An arginine on one of the target's loops lay at the centre of this site, flanked by hydrophobic side chains. The target was an Apple domain-containing protein from Toxocara canis, and the binder was a nanobody, numbered sequentially along its chain rather than by an antibody scheme.

Target sequence: MCSAFASLLDCYNFYAGYYLLRSGNVIIPHVESVDSCLQKCANAEELYGFICRSVMVENKRNNCVLSKWDRLSRPDRFMRSNKFHINYYERICDLEQVCN

Starting nanobody: QVQLVESGGGLVQAGGSLRLSCAASRSLSDFIAIGWYRQAPGKQRELVADILSSGKTIYADSVKGRFTIARDNAKNTAYLQMNSLKPEDTAVYYCNAIDTEEITKELWGQGTQVTVSS

Structure prediction before any mutation:
């Protein structure tokens, strides 16, 4: 049983200060919110032609970086930085969370 | 403006060695990563070696054990030592660096041709 009120953010695991080096597929500048960035990842197959597995949000410049990679597919590129002002969101809801 | 200048490419016989250099116009401490891509005609550009500001190195499987990336911070230069070269290593090699302050900011060199004859 799932809630009709589950937020988009609940479909992501959050890793503060982390990023996936050299793994960006689409860069969207000047996003208005984290939620906007996560929604673009959820819709990336229609919008950009790939299945988005993770997102990096750089807060100083409001860059949204969509990636088809994640910690499991590129573990040697998953890193932490104090200087990027960046957070990593990893998608966990590409499976059947169906509310009916 | 920051520049990356590659040198050391050329023609070499299979089994031979080359050392590529990438000279940066400013301190390597300004980069979180500096590395080498290569692109053969009709193929996609691929990352072959990377060295991070921490000193960690990452290699493509196709070059592990044959290529070694290193840096000399005093000379603002990264090096790619390429040993046991094979004809399939023939490509234009590009130096690439990522800024420490912006993960999406990439700098590219002009490229240097490496040709390995059989």
């Amino acid at each position: 049983m799932c809630s009709a009120f589950a937020s988009l953010l609940d479909c992501y695991n959050f890793y503060a200060g982390y990023y996936l080096l050299r793994s960006g597929n689409v860069i969207i500048p000047h996003v208005e919110s984290v939620d906007s960035c996560l929604q673009k990842c959820a819709n990336a197959e229609e919008l950009y032609g790939f299945i988005c597995r993770s997102v990096m949000v750089e807060n100083k410049r409001n860059n949204c970086v969509l990636s088809k990679w994640d910690r499991l597919s590129r573990p040697d590129r998953f890193m932490r930085s104090n200087k990027f002002h960046i957070n990593y969101y990893e998608r966990i809801c590409d499976l059947e969370q169906v509310c009916n | 403006q920051v520049q990356l200048v590659e040198s050391g490419g050329g023609l070499v016989q299979a089994g031979g060695s080359l050392r590529l250099s990438c000279a940066a116009s400013r301190s390597l401490s300004d980069f979180i990563a500096i590395g080498w891509y290569r692109q053969a005609p009709g193929k996609q550009r691929e990352l072959v070696a990377d060295i991070l500001s921490s000193g960690k190195t990452i290699y493509a499987d196709s070059v592990k054990g044959r290529f070694t990336i290193a840096r000399d911070n005093a000379k603002n230069t990264a090096y790619l030592q390429m040993n046991s070269l094979k004809p399939e290593d023939t490509a234009v090699y590009y130096c690439n660096a990522i800024d420490t302050e912006e993960i999406t900011k990439e700098l590219w060199g002009q490229g240097t041709q490496v040709t390995v004859s059989s």

All structures and all gains or losses in binding were computed, and none was checked by measurement.

In the starting model, that arginine, target R22, was surrounded by the binder's Y37, L47, D50, N96 and I98. CDR1 and CDR2 covered target L21, M79 and F84, while CDR3 reached target Y19, I27, R61 and I86. Each step edited the working design, the best found up to that point.

The first step, I103→L in CDR3, left predicted binding essentially unchanged. Leucine lay against target Y19, F84 and I86 just as isoleucine had, so this patch seemed indifferent to where the side chain branched. The working design kept I103.

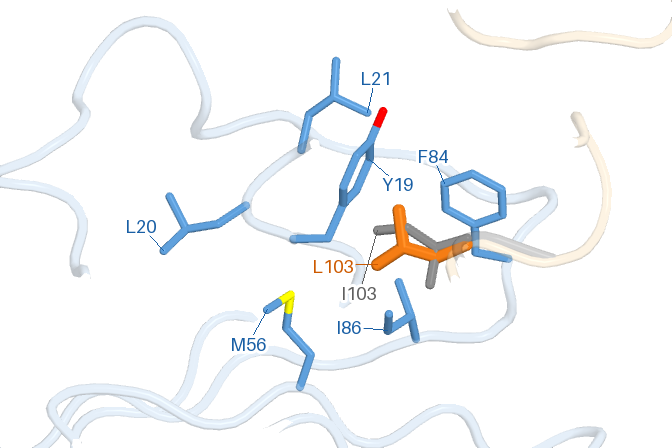
I103→L near target Y19, F84 and I86, with the old side chain gray, the new one orange and target residues blue. In every panel, a dashed line is a polar contact in that particular model; a bond that most other predictions lack is treated as absent in the text.

D50→Y in CDR2 was strongly disfavored by the calculation. The aspartate had rested against target R22 and formed a salt bridge with it, whereas the tyrosine variant could not be placed reliably on the target. Lost charge, added bulk or both may have been responsible. D50 stayed.

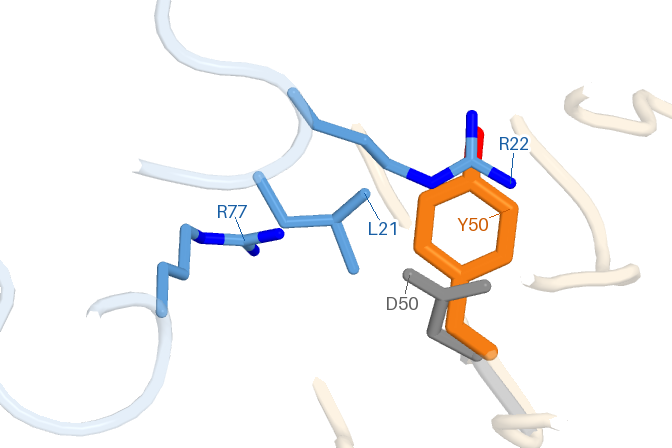
D50→Y, laid onto the earlier design's pose, with target L21, R22 and R77.

Next came I98→L and E102→L, both in CDR3, and predicted binding was reduced. Position 98 still touched target R22, and binder K56 gained contact with target M79. L102 lay against target R61 but could not form the glutamate's salt bridge. That loss was a plausible cause, though the edits were not separated. Neither was kept.

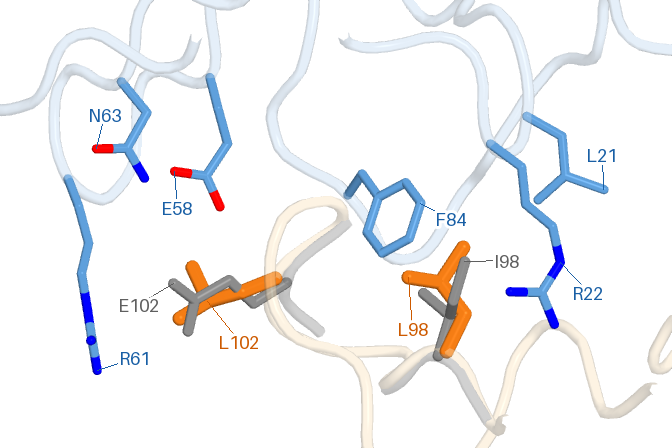
I98→L and E102→L with target R22, R61 and F84.

The CDR1 pair I32→W and A33→Q was expected to hurt badly. I32 had leaned on target F84 and A33 on target L21, but the variant gave no dependable binding geometry. Both replacements were larger and may have crowded a close fit. The pair was dropped.

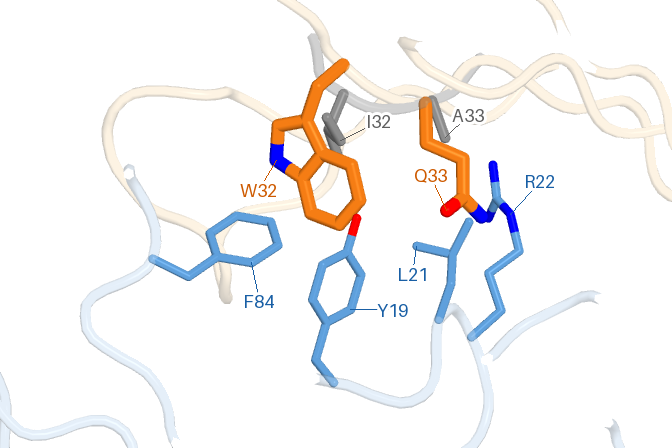
I32→W and A33→Q, laid onto the earlier design's pose, with target L21 and F84.

With L52→K in CDR2, predicted binding fell. Leucine had covered target L21 and M79, and with lysine the model no longer settled on a trustworthy complex. A positive charge was probably a poor match for these nonpolar residues on an arginine-rich face. L52 was retained.

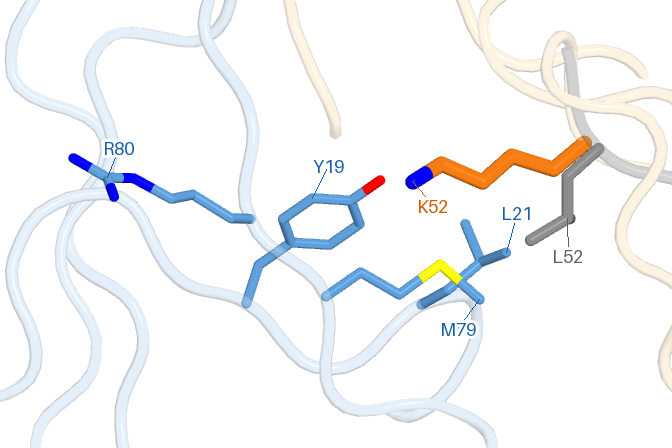
L52→K with target L21 and M79.

A33→E, made alone in CDR1, was heavily disfavored by the calculation. Alanine had fitted against target L21, while the glutamate variant's placement was uncertain. Although an acid might seem suited to the neighborhood of target R22, there was probably too little room for this one. The edit was discarded.

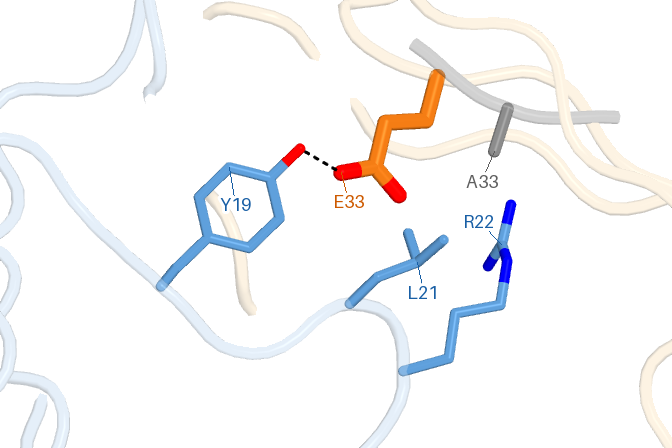
A33→E with target Y19, L21 and R22.

I32→E in CDR1, together with T100→A in CDR3, improved predicted binding. E32 preserved the contact with target F84 and added a hydrogen bond to target Y19, which isoleucine's side chain could not make. Position 100 only grazed target K83 and F84, before and after. The new bond was the likelier explanation, but it was not tested alone. Both edits entered the working design.

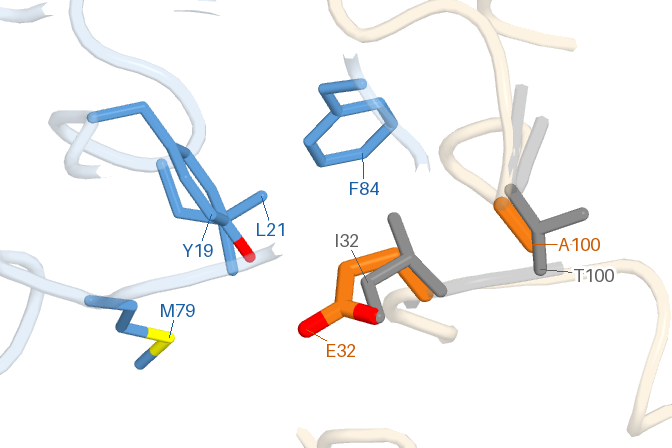
I32→E and T100→A with target Y19 and F84.

The calculation favored A33→S in CDR1 combined with L52→V in CDR2. Serine stayed against target L21 and gained a hydrogen bond to target R22, adding a polar group with little extra volume. The shorter valine gave up L21 but held target M79, and binder T104 picked up contact with target N63. The credit could not be divided, and both edits were carried forward.

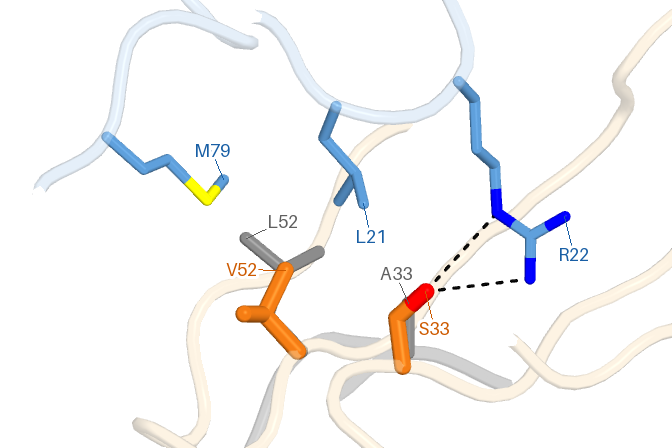
A33→S and L52→V with target L21, R22 and M79.

E101→F and E102→D in CDR3 made no appreciable difference to predicted binding. E101 had by then only skimmed the target, whereas F101 lay against target K83 and made a backbone hydrogen bond to target R61. D102 maintained the salt bridge with R61. Elsewhere, binder Y37 lost its packing against target R22 and binder T104 its hydrogen bond to target N63, so gains and losses may have cancelled. Both glutamates remained.

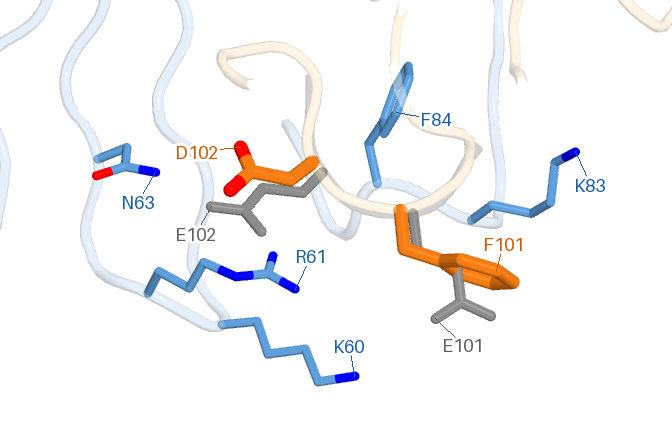
E101→F and E102→D with target R61, N63 and K83.

Predicted binding dropped sharply with G35→L in CDR1 and A100→G in CDR3. Position 100 remained peripheral, but L35 pressed on target R22, which glycine had hardly reached, and the binder's framework residues Y37 and L47 lost hold of that arginine. New contacts appeared, including a salt bridge from binder D50 to target R77, but did not compensate. Leucine may have intruded on the arginine's space, although a more flexible CDR3 could also have contributed. Neither edit was adopted.

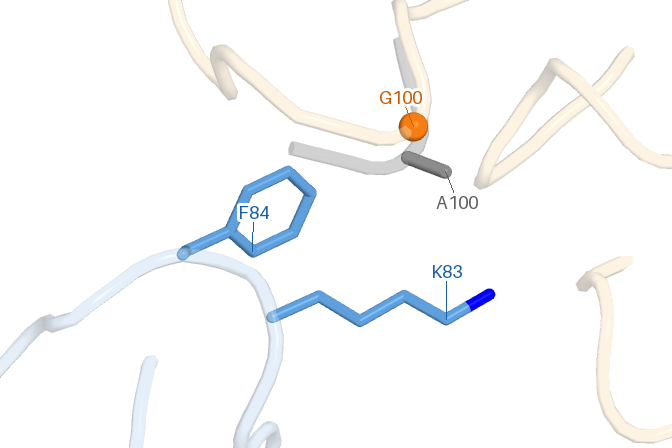
A100→G with target K83 and F84.

D50→S in CDR2 was expected to hurt severely. Serine removed the charge that had paired with target R22, and no convincing complex emerged. Since a small and a large neutral residue had now both fared poorly here, the missing salt bridge was a better common explanation than size. D50 was kept.

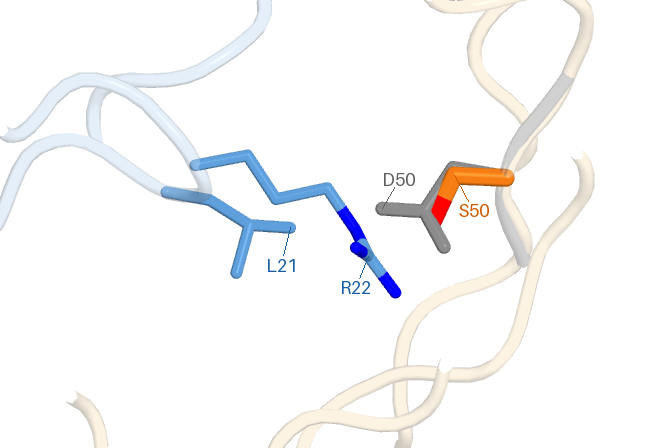
D50→S, laid onto the earlier design's pose, with target L21 and R22.

S33→N in CDR1 greatly reduced predicted binding. Serine had touched target L21 and hydrogen-bonded to target R22, but asparagine scarcely engaged either. Taken with the glutamate and glutamine variants, this suggested that position 33 had room only for something as small as alanine or serine. S33 stayed.

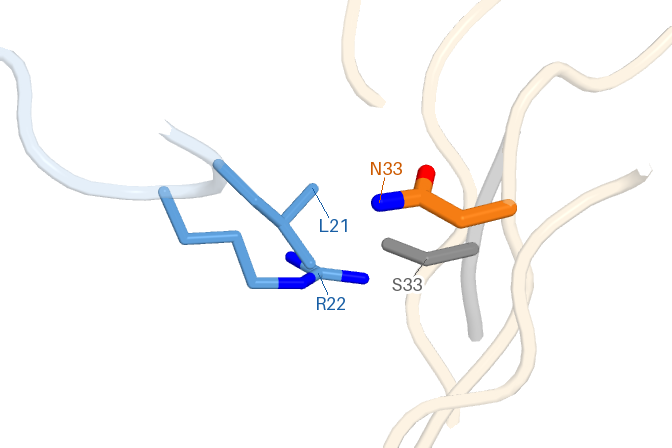
S33→N with target L21 and R22.

After N96→D in CDR3, predicted binding was about the same. The backbone hydrogen bond to target R22 persisted, the side-chain bond became a salt bridge, and binder E106 also paired with R22. Meanwhile binder T104 lost its contacts with target N63. That loss may have offset the gain, or an arginine already paired with D50 may have had little use for more acids. N96 remained.

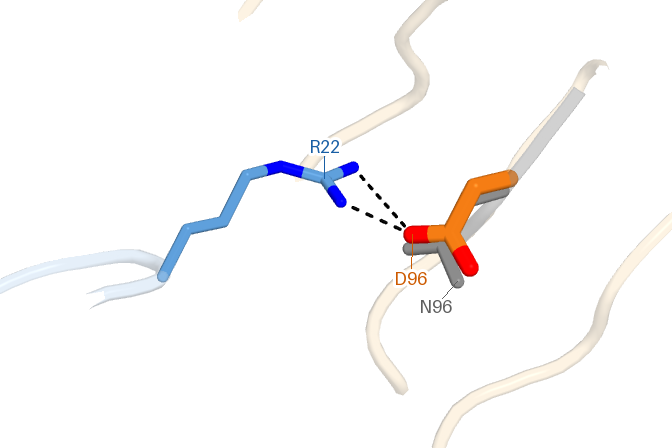
N96→D with target R22.

S29→Y in CDR1 with I98→M in CDR3 was disfavored by the calculation. S29 had brushed target K83, and tyrosine found no consistent partner. M98 extended the isoleucine's contact with target R22 to target L21 and F84. These contacts did not explain the decline, and both edits were set aside.

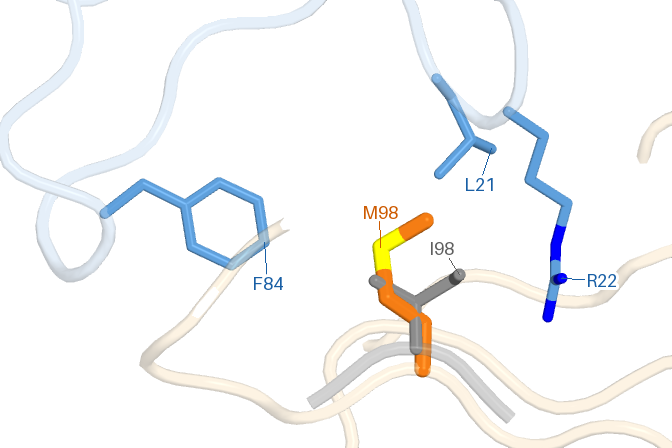
I98→M with target L21, R22 and F84.

I103→Y in CDR3 was expected to help. Tyrosine retained the contacts with target Y19, F84 and I86 and reached target L20, M56 and V65 as well. It hydrogen-bonded to the target backbone at L20, S23 and G24, while its own backbone bonded to target E58. The ring apparently filled a pocket that isoleucine and leucine had only partly occupied, with the hydroxyl finding polar partners inside. Binder E32 lost packing against target Y19, as did binder T104 against target N63, but Y103 joined the working design.

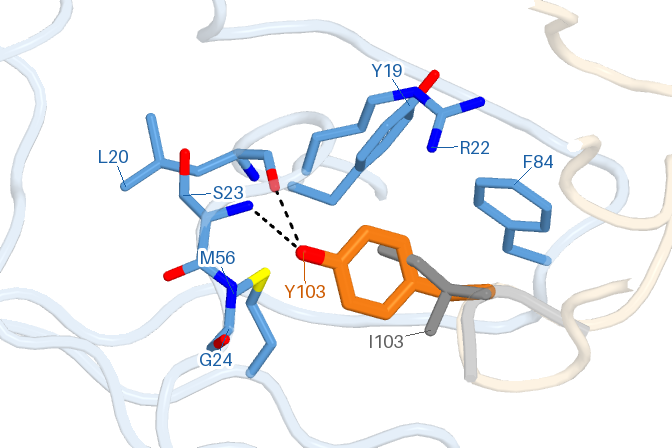
I103→Y with target Y19, L20, S23, G24, M56 and F84.

E32→I in CDR1 plus Y103→L in CDR3 reduced predicted binding by a wide margin. I32 still touched target F84 but lacked the hydrogen bond to target Y19. L103 reached only target Y19, F84 and I86, giving up the tyrosine's wider packing and its hydrogen bonds. The result fitted the earlier gains at these positions without showing which loss cost more. E32 and Y103 were retained.

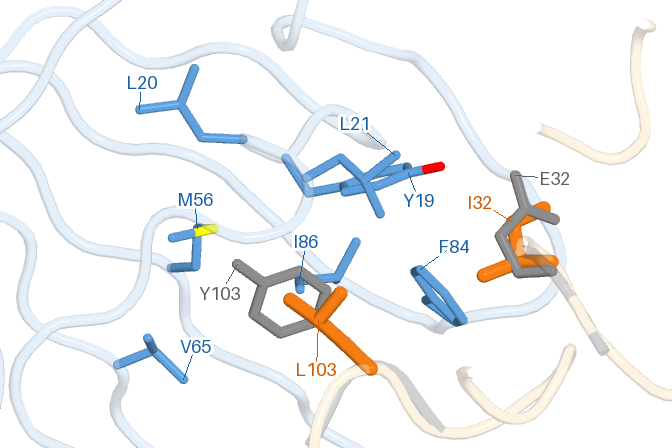
E32→I and Y103→L with target Y19, L20, M56, V65 and F84.

The best design overall carried I32→E, A33→S, L52→V, T100→A and I103→Y. Its interface was modelled with confidence, and its predicted binding was far better than that of the starting nanobody.

Final nanobody: QVQLVESGGGLVQAGGSLRLSCAASRSLSDFESIGWYRQAPGKQRELVADIVSSGKTIYADSVKGRFTIARDNAKNTAYLQMNSLKPEDTAVYYCNAIDAEEYTKELWGQGTQVTVSS

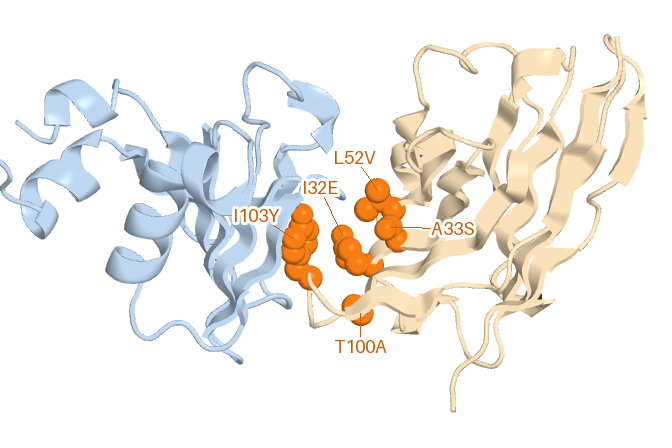
The whole final complex, with the target pale blue, the binder pale orange and the side chains that differ from the start as orange spheres.

On this target, the predictions favored a snug enclosure for R22: an acid at binder position 50, hydrogen bonds from binder S33, Y37 and N96, and packing from binder L47 and I98. They also favored tyrosine at binder position 103, whose ring and hydroxyl suited a hydrophobic pocket edged with target backbone. This was the only gain traced to a single edit.

Around those anchors, the preferred designs had glutamate at binder position 32 beside target Y19 and F84, a compact hydrophobic residue at 52 against target M79, and an acid at 102 facing target R61, though that evidence came largely from paired edits. The predictions argued against neutralizing D50, exceeding the size of serine at 33, placing lysine at 52 and, less certainly, adding bulk at 35. Extra negative charge at 96 brought no predicted benefit.